Reading the interface of a minibinder for a carboxymuconolactone decarboxylase-like protein

The target, a carboxymuconolactone decarboxylase-like domain-containing protein from Alteromonadales: MTNFDYHTPETASDVAASILSNIQDNVGFIPNIFALVAESECALQGLVALNSAFNASSFSAQEQQIILLATSTTNECVYCVAGHTAFSQNLDISNKIIKDMRDQQPTEIESFNVLANTVRQLIQGKGRVSSELIKHFFNAGFSKAQFLELVMGICVKTFTNYVSNSLSVELDDAFKPYTWQRPSDTRQQVA

The starting binder, 63 residues long: QKIPLKEFREFMIKFKRYLLEELGMSFQQANPLEAAAENLYFAAQKGDEEAYRILRAMIEALQ

Predicted structure:
Amino acid sequence: MTNFDYHTPETASDVAASILSNIQDNVGFIPNIFALVAESECALQGLVALNSAFNASSFSAQEQQIILLATSTTNECVYCVAGHTAFSQNLDISNKIIKDMRDQQPTEIESFNVLANTVRQLIQGKGRVSSELIKHFFNAGFSKAQFLELVMGICVKTFTNYVSNSLSVELDDAFKPYTWQRPSDTRQQVA
Amino acid sequence: QKIPLKEFREFMIKFKRYLLEELGMSFQQANPLEAAAENLYFAAQKGDEEAYRILRAMIEALQ
């Protein structure tokens, strides 16, 4: 555990406290990642603004979770994979699809495979992807606007992936049933 | 019967806007309804005739 605090509306600055209170009202609790980011008012403001913009994107609620879960598995964020597993179950994404995404394997919904593969290639290529990948994304029925919205989703989730990976953010009670082991940790054990 | 993917995507965009803007739902309120529509689509594409009829009716209602 690092020395960073998990803020509450009572411990945060006035602006951050207002943001944390809104999260509590909408989610039912304050996820630890937001509580920790609240150490910086401007970081919290930027994060929630970008998160809200992605929530308003033209992707459906299930597609948004696939993008955020694929980002989190690719960046190997244990906290965020657990969190988005919980959120995916709350949206009635099937357990088989969730397992396929957590294991970075193909699933039965081809549009979800296209989203997850596009996310993976963008992250692994540091934004450099082939024209063939982009054409495949369009051929699957996604728009130019959705490509940009997907990039936005990668960025907002990478923000929280990096915070959690660098600061070892504790799993909230709601996320503890959905622990996930990094593939790089598993490869070390097998090799 | 299957629903063309392009038609379903156009519906989902309208449906999301309707929930958020016309009905004034929060994301937490709207997201489960969007997910339910998606699950109807997946079931309809696997041959569930009741899911097809329900989703077709929803599409027509948002014309």
């Amino acid at each position: 555990m690092t020395n960073f605090d998990y803020h509450t509306p009572e411990t945060a600055s006035d602006v951050a406290a207002s943001i944390l209170s809104n999260i509590q009202d909408n989610v039912g609790f304050i996820p630890n990642i937001f509580a920790l980011v609240a150490e910086s008012e401007c970081a919290l403001q930027g994060l929630v603004a970008l998160n809200s913009a992605f929530n308003a994107s033209s992707f459906s609620a299930q597609e948004q979770q696939i993008i955020l879960l694929a980002t989190s598995t690719t960046n190997e964020c244990v906290y965020c994979v657990a969190g988005h597993t919980a959120f995916s179950q709350n949206l009635d994404i099937s357990n088989k699809i969730i397992k396929d995404m957590r294991d970075q394997q193909p699933t039965e919904i081809e549009s979800f495979n296209v989203l997850a593969n596009t996310v993976r290639q963008l992250i692994q290529g540091k934004g450099r992807v082939s024209s063939e990948l982009i054409k495949h994304f369009f051929n699957a029925g996604f728009s130019k606007a959705q490509f940009l919205e997907l990039v936005m989703g990668i960025c907002v989730k990478t923000f929280t992936n990096y915070v959690s990976n660098s600061l070892s953010v504790e799993l909230d009670d709601a996320f503890k049933p959905y622990t996930w082991q990094r593939p790089s940790d598993t490869r070390q054990q097998v090799a | 019967q299957k629903i063309p993917l392009k038609e379903f995507r156009e519906f989902m965009i309208k449906f999301k806007r309707y929930l958020l803007e016309e009905l004034g739902m929060s994301f937490q309120q709207a997201n489960p309804l969007e997910a339910a529509a998606e699950n109807l689509y997946f079931a309809a594409q696997k041959g569930d005739e009741e899911a097809y009829r329900i989703l077709r009716a929803m599409i027509e209602a948002l014309q």

The site centers on target residues N55 to Q64, which run from a helix through a loop into another helix. Around them lie N26, L91, D92, E108 to F112 and A140 to F142. The binder meets this surface with its first two helices. All structures and outcomes here come from computation, not experiment. Each candidate makes one or more replacements in the binder and is compared with the reference, the best design so far.

Binder R9, in helix 1, forms a salt bridge with target E63 and rests against target F142. How does R9H fare?

Prediction: It ranks worse. H9 still touches F142 and hydrogen-bonds to target E63 and the G141 backbone, while binder L5 gains contact with target S111. The salt bridge is gone, however, and a shorter, mostly neutral histidine probably cannot make up for it.

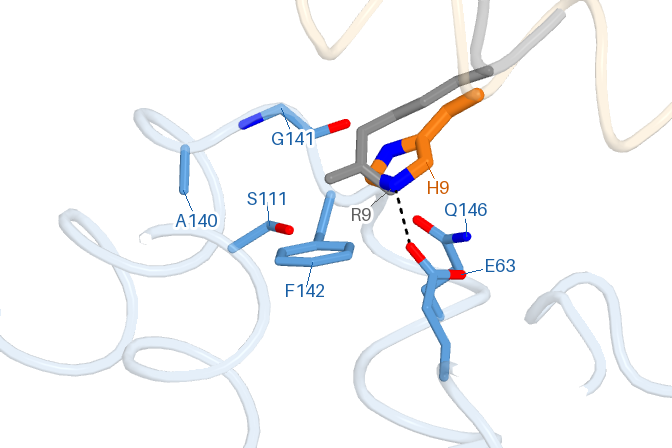
R9H near target E63, G141 and F142, with the old side chain gray, the new one orange and target residues blue. Here and below, any dashes link polar atoms that lie close in one sampled model; only those that persist from model to model count as bonds in the text.

Binder E34, in helix 2, lies against target A61 and hydrogen-bonds to its backbone. What does E34Q do?

Prediction: The candidate is a better predicted binder and becomes the reference. Q34 keeps both contacts, and binder E38 no longer sits close to the like-charged target E63. Shedding a negative charge while keeping the side chain's reach plausibly suits this acidic neighborhood.

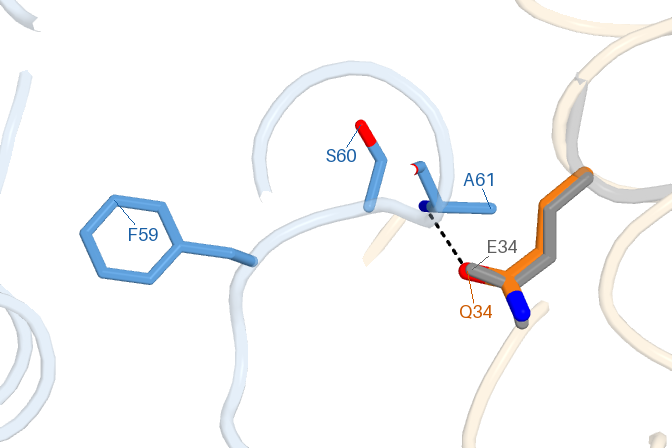
E34Q beside target F59, S60 and A61.

Binder S26 sits in a loop and has no lasting contact with the target. Does S26T matter?

Prediction: The ranking is about the same, so the reference stays. T26 also makes no stable contact, consistent with a mild change outside the interface.

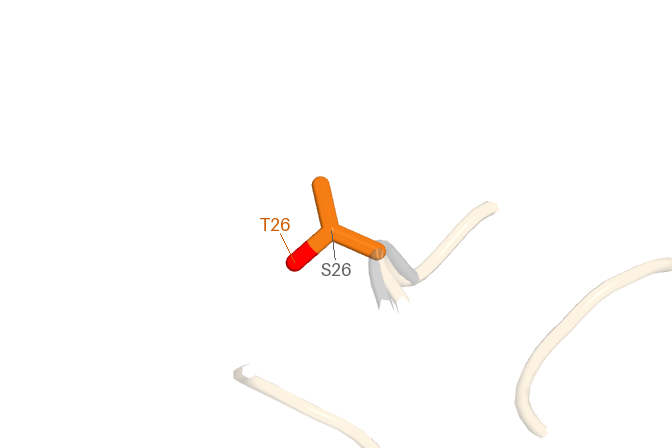
S26T, with no target residue near enough to draw.

Binder M12, in helix 1, only grazes target S60. What follows from M12Q?

Prediction: This candidate is far less likely to bind, by the model. Q12 still grazes S60, but binder Q34 loses its hold on target A61 and binder E38 shifts back near target E63. New hydrogen bonds to target G141 and Q62 do not compensate. Methionine may support the packing of the binder's own helices, a job poorly suited to a polar amide.

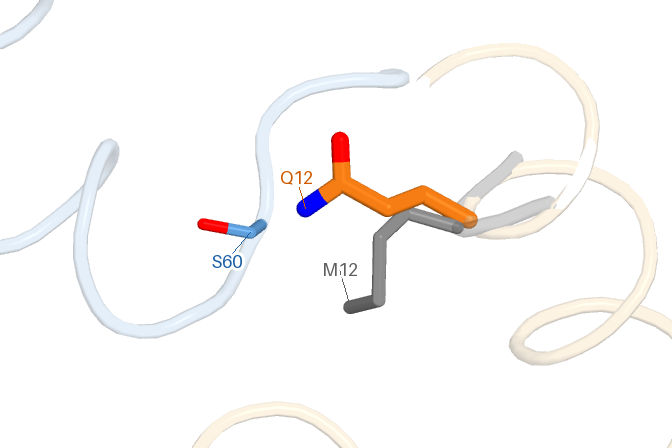
M12Q next to target S60.

Binder Q34 contacts target A61 and bonds to its backbone. How does Q34T compare?

Prediction: It is inferior by the score. T34 hardly reaches A61, and the salt bridge from binder R9 and the bond from binder E38 to the target Q62 backbone disappear, although some contacts form elsewhere. Threonine seems too short for the bond that both glutamate and glutamine make.

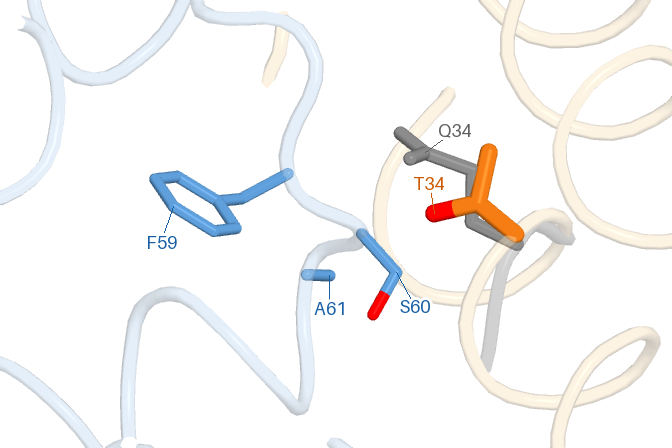
Q34T beside target F59, S60 and A61.

Binder F27, near the start of helix 2, lies across target N55 and A56. What is the effect of F27P?

Prediction: The result is a much poorer predicted binder. P27 has no persistent target contact. Losing the broad aromatic face is the likely cause, and proline may also alter the local backbone.

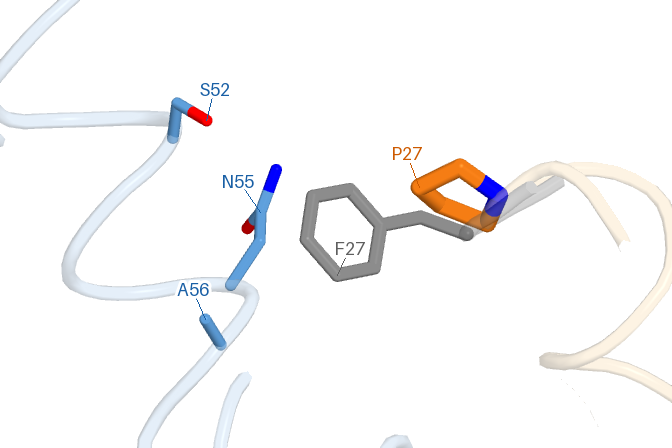
F27P facing target S52, N55 and A56.

Binder R9 pairs with target E63 and touches target F142. Where does R9M rank?

Prediction: It ranks far worse. M9 fits against target G141 and F142 but offers E63 neither a charge nor a hydrogen bond. Histidine, which keeps a hydrogen bond, loses less, suggesting that E63 needs a polar and preferably positive partner.

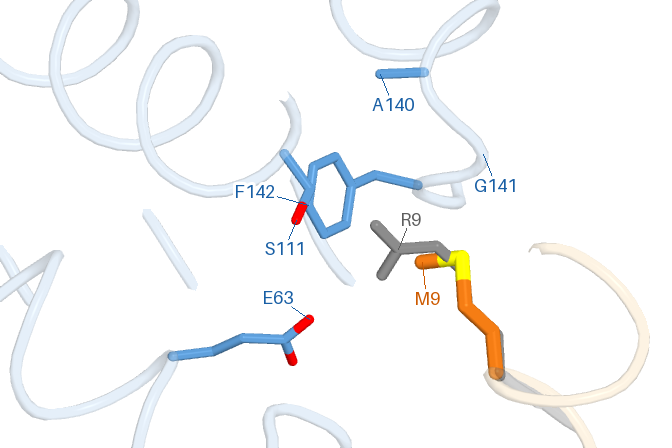
R9M near target E63, G141 and F142.

In helix 2, binder A35 nestles against target Q62 and L91, while binder E38 hydrogen-bonds to target S60 and the Q62 backbone. What happens with A35L/E38S?

Prediction: Binding becomes far less likely, by the model, and no reliable pose emerges. Leucine may crowd a tight spot, and serine may fall short of the partners of E38. The two effects cannot be separated.

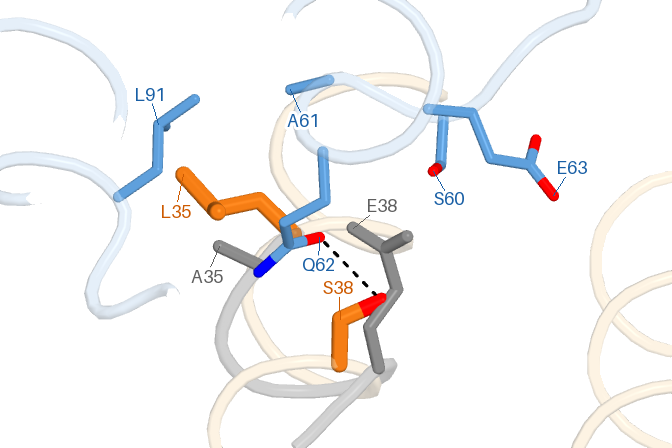
A35L/E38S near target S60, A61, Q62, E63 and L91.

Binder N39, in helix 2, hydrogen-bonds to target Q62 and the backbone of target D92. How does N39D perform?

Prediction: It is far inferior by the score, with no dependable placement on the target. Aspartate has nearly the same shape as asparagine, but it cannot donate a side-chain hydrogen bond and would bring a negative charge near D92. Either could explain the loss.

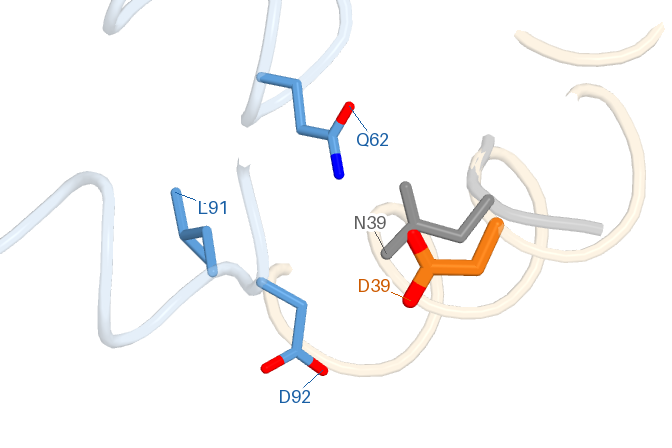
N39D near target Q62, L91 and D92.

Binder Q28, in helix 2, touches target N26 and, in the reference, bonds to its backbone. What comes of Q28S?

Prediction: The candidate ranks about level and is not kept. S28 merely brushes N26, so this contact appears to contribute little.

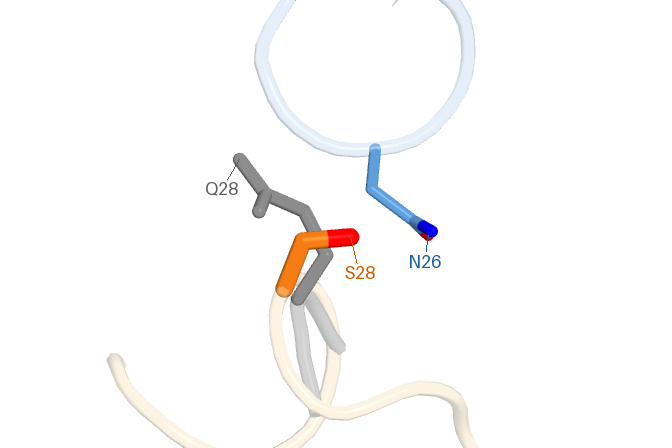
Q28S beside target N26.

Binder F42, in helix 2, sits against target I109 and F112. What does F42E do?

Prediction: It gives a far poorer predicted binder, which the model cannot place with confidence. Those two target side chains form a hydrophobic patch, and covering it with a carboxylate instead of an aromatic ring is probably costly.

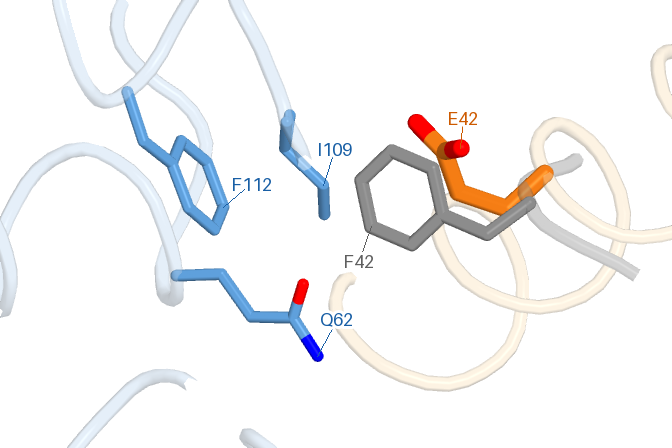
F42E near target Q62, I109 and F112.

Binder L5, in helix 1, makes only glancing contact with target A140. How does L5Q rank?

Prediction: It ranks better and becomes the reference, with E34Q retained. Q5 lightly touches target S111 and A140. A polar side chain may suit this edge of the site, though such faint contacts do not explain the gain.

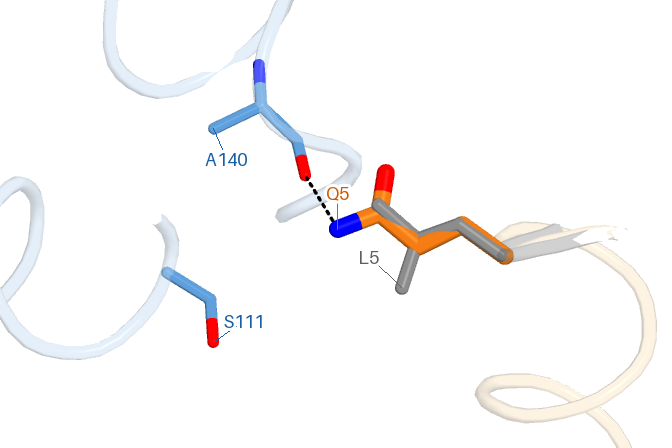
L5Q near target S111 and A140.

Neither binder I3, in the opening loop, nor binder I54, in helix 3, holds any steady contact with the target. What is the outcome of I3V/I54E?

Prediction: The pair is superior by the score and joins E34Q and L5Q in the reference. V3 and E54 make no regular target contact either. The cause may lie within the binder itself, and neither replacement can be credited alone.

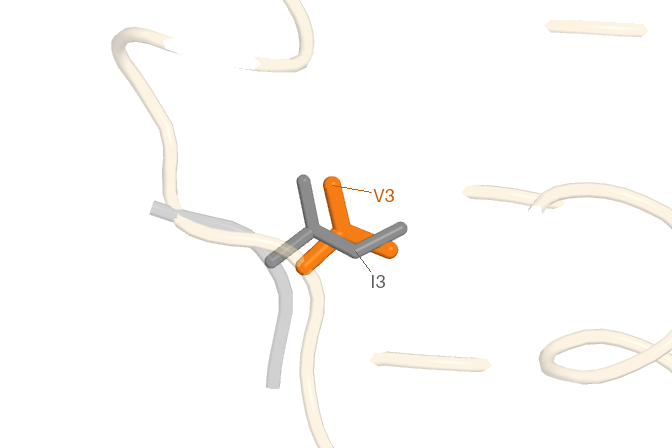
I3V, with no target residue within drawing distance.

Binder Q34 bonds to the target A61 backbone, and binder N39 to target Q62 and the D92 backbone. How does Q34F/N39Q fare?

Prediction: It ranks far worse and yields no trustworthy pose. Phenylalanine cannot make the side-chain hydrogen bond at 34, and the extra length of glutamine may misplace the amide at 39. Either or both could be responsible.

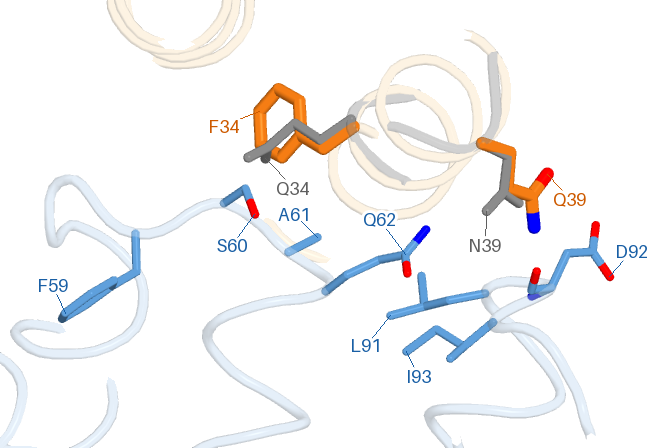
Q34F/N39Q laid onto the earlier design's pose, near target A61, Q62, L91 and D92.

Binder N31, in helix 2, rests on target A61. What does N31Q change?

Prediction: The candidate is less likely to bind, by the model. Q31 still rests on A61, so the contacts offer no clear explanation. The longer side chain may simply fit less neatly.

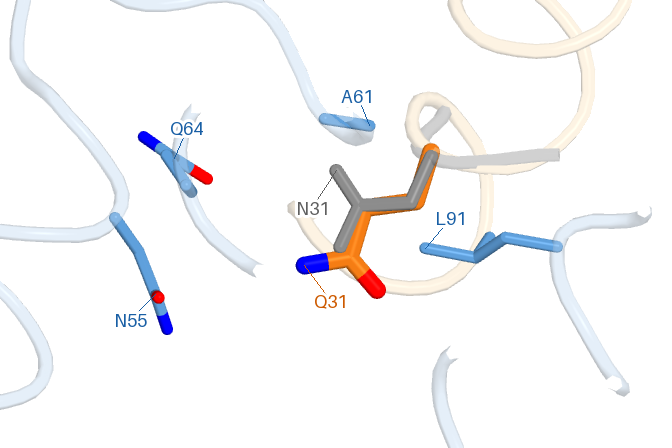
N31Q among target N55, A61, Q64 and L91.

Binder N31 touches target A61. Binder A35 lies against target Q62 and L91, and its backbone now hydrogen-bonds to Q62. What results from N31W/A35Y?

Prediction: This is a much poorer predicted binder, and its position on the target is uncertain. Two large rings probably overfill the space where helix 2 approaches the target, though their separate effects are unknown.

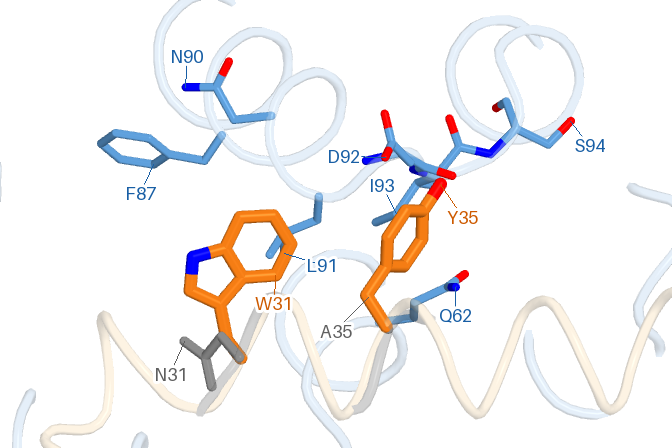
N31W/A35Y laid onto the earlier design's pose, near target Q62, F87, L91 and D92.

Binder F27 covers target N55 and A56. How does F27Q compare?

Prediction: It is far inferior by the score. Q27 touches N55 and gains a hydrogen bond to its backbone, but the A56 contact goes, and binder Q34 loses its contacts with target A61. Together with the proline result, this suggests that broad nonpolar coverage is worth more here than an added hydrogen bond.

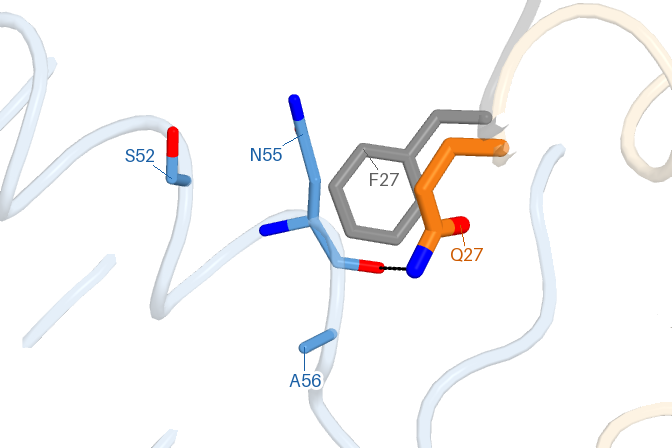
F27Q facing target S52, N55 and A56.

The best design overall carries I3V/L5Q/E34Q/I54E. It ranks far better than the start, and its interface is predicted with confidence.

Its sequence: QKVPQKEFREFMIKFKRYLLEELGMSFQQANPLQAAAENLYFAAQKGDEEAYRELRAMIEALQ

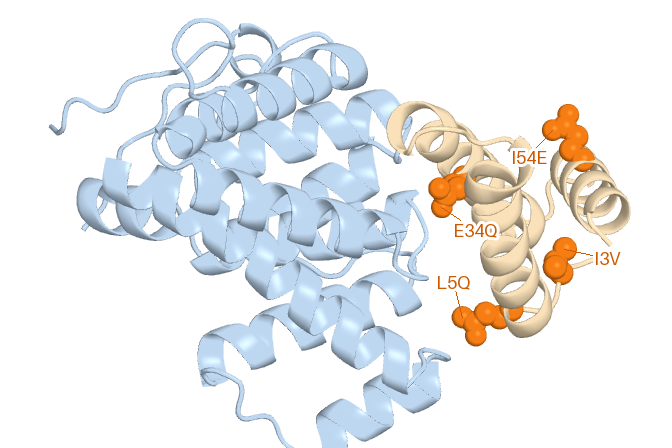
The final complex, with the target pale blue, the binder pale orange and the side chains that differ from the start as orange spheres.

The predictions favor a binder that surrounds target S60 to E63 with well-placed polar groups: arginine at 9 for target E63, a long neutral amide at 34 for the A61 backbone, and asparagine at 39 for Q62 and the D92 backbone. They also favor phenylalanine at 27 over target N55 and A56, and at 42 over target I109 and F112. Binder methionine 12 is worth keeping despite its slight contact, and position 31 does better with asparagine than glutamine.

Small A35 and hydrogen-bonding E38 look worth preserving, though they change only in paired replacements. Binder K16, bonded to the backbone of target N55, S57 and F59, and binder K46, paired with target E108, persist but go untested.

The predicted gains come from removing the charge at 34 and from replacements at or beyond the rim of the interface, while positions 26 and 28 tolerate the changes tried. The predictions argue against acids at 39 or 42, an uncharged residue at 9, a short side chain at 34, loss of the ring at 27 and, more tentatively, added bulk at 31 and 35.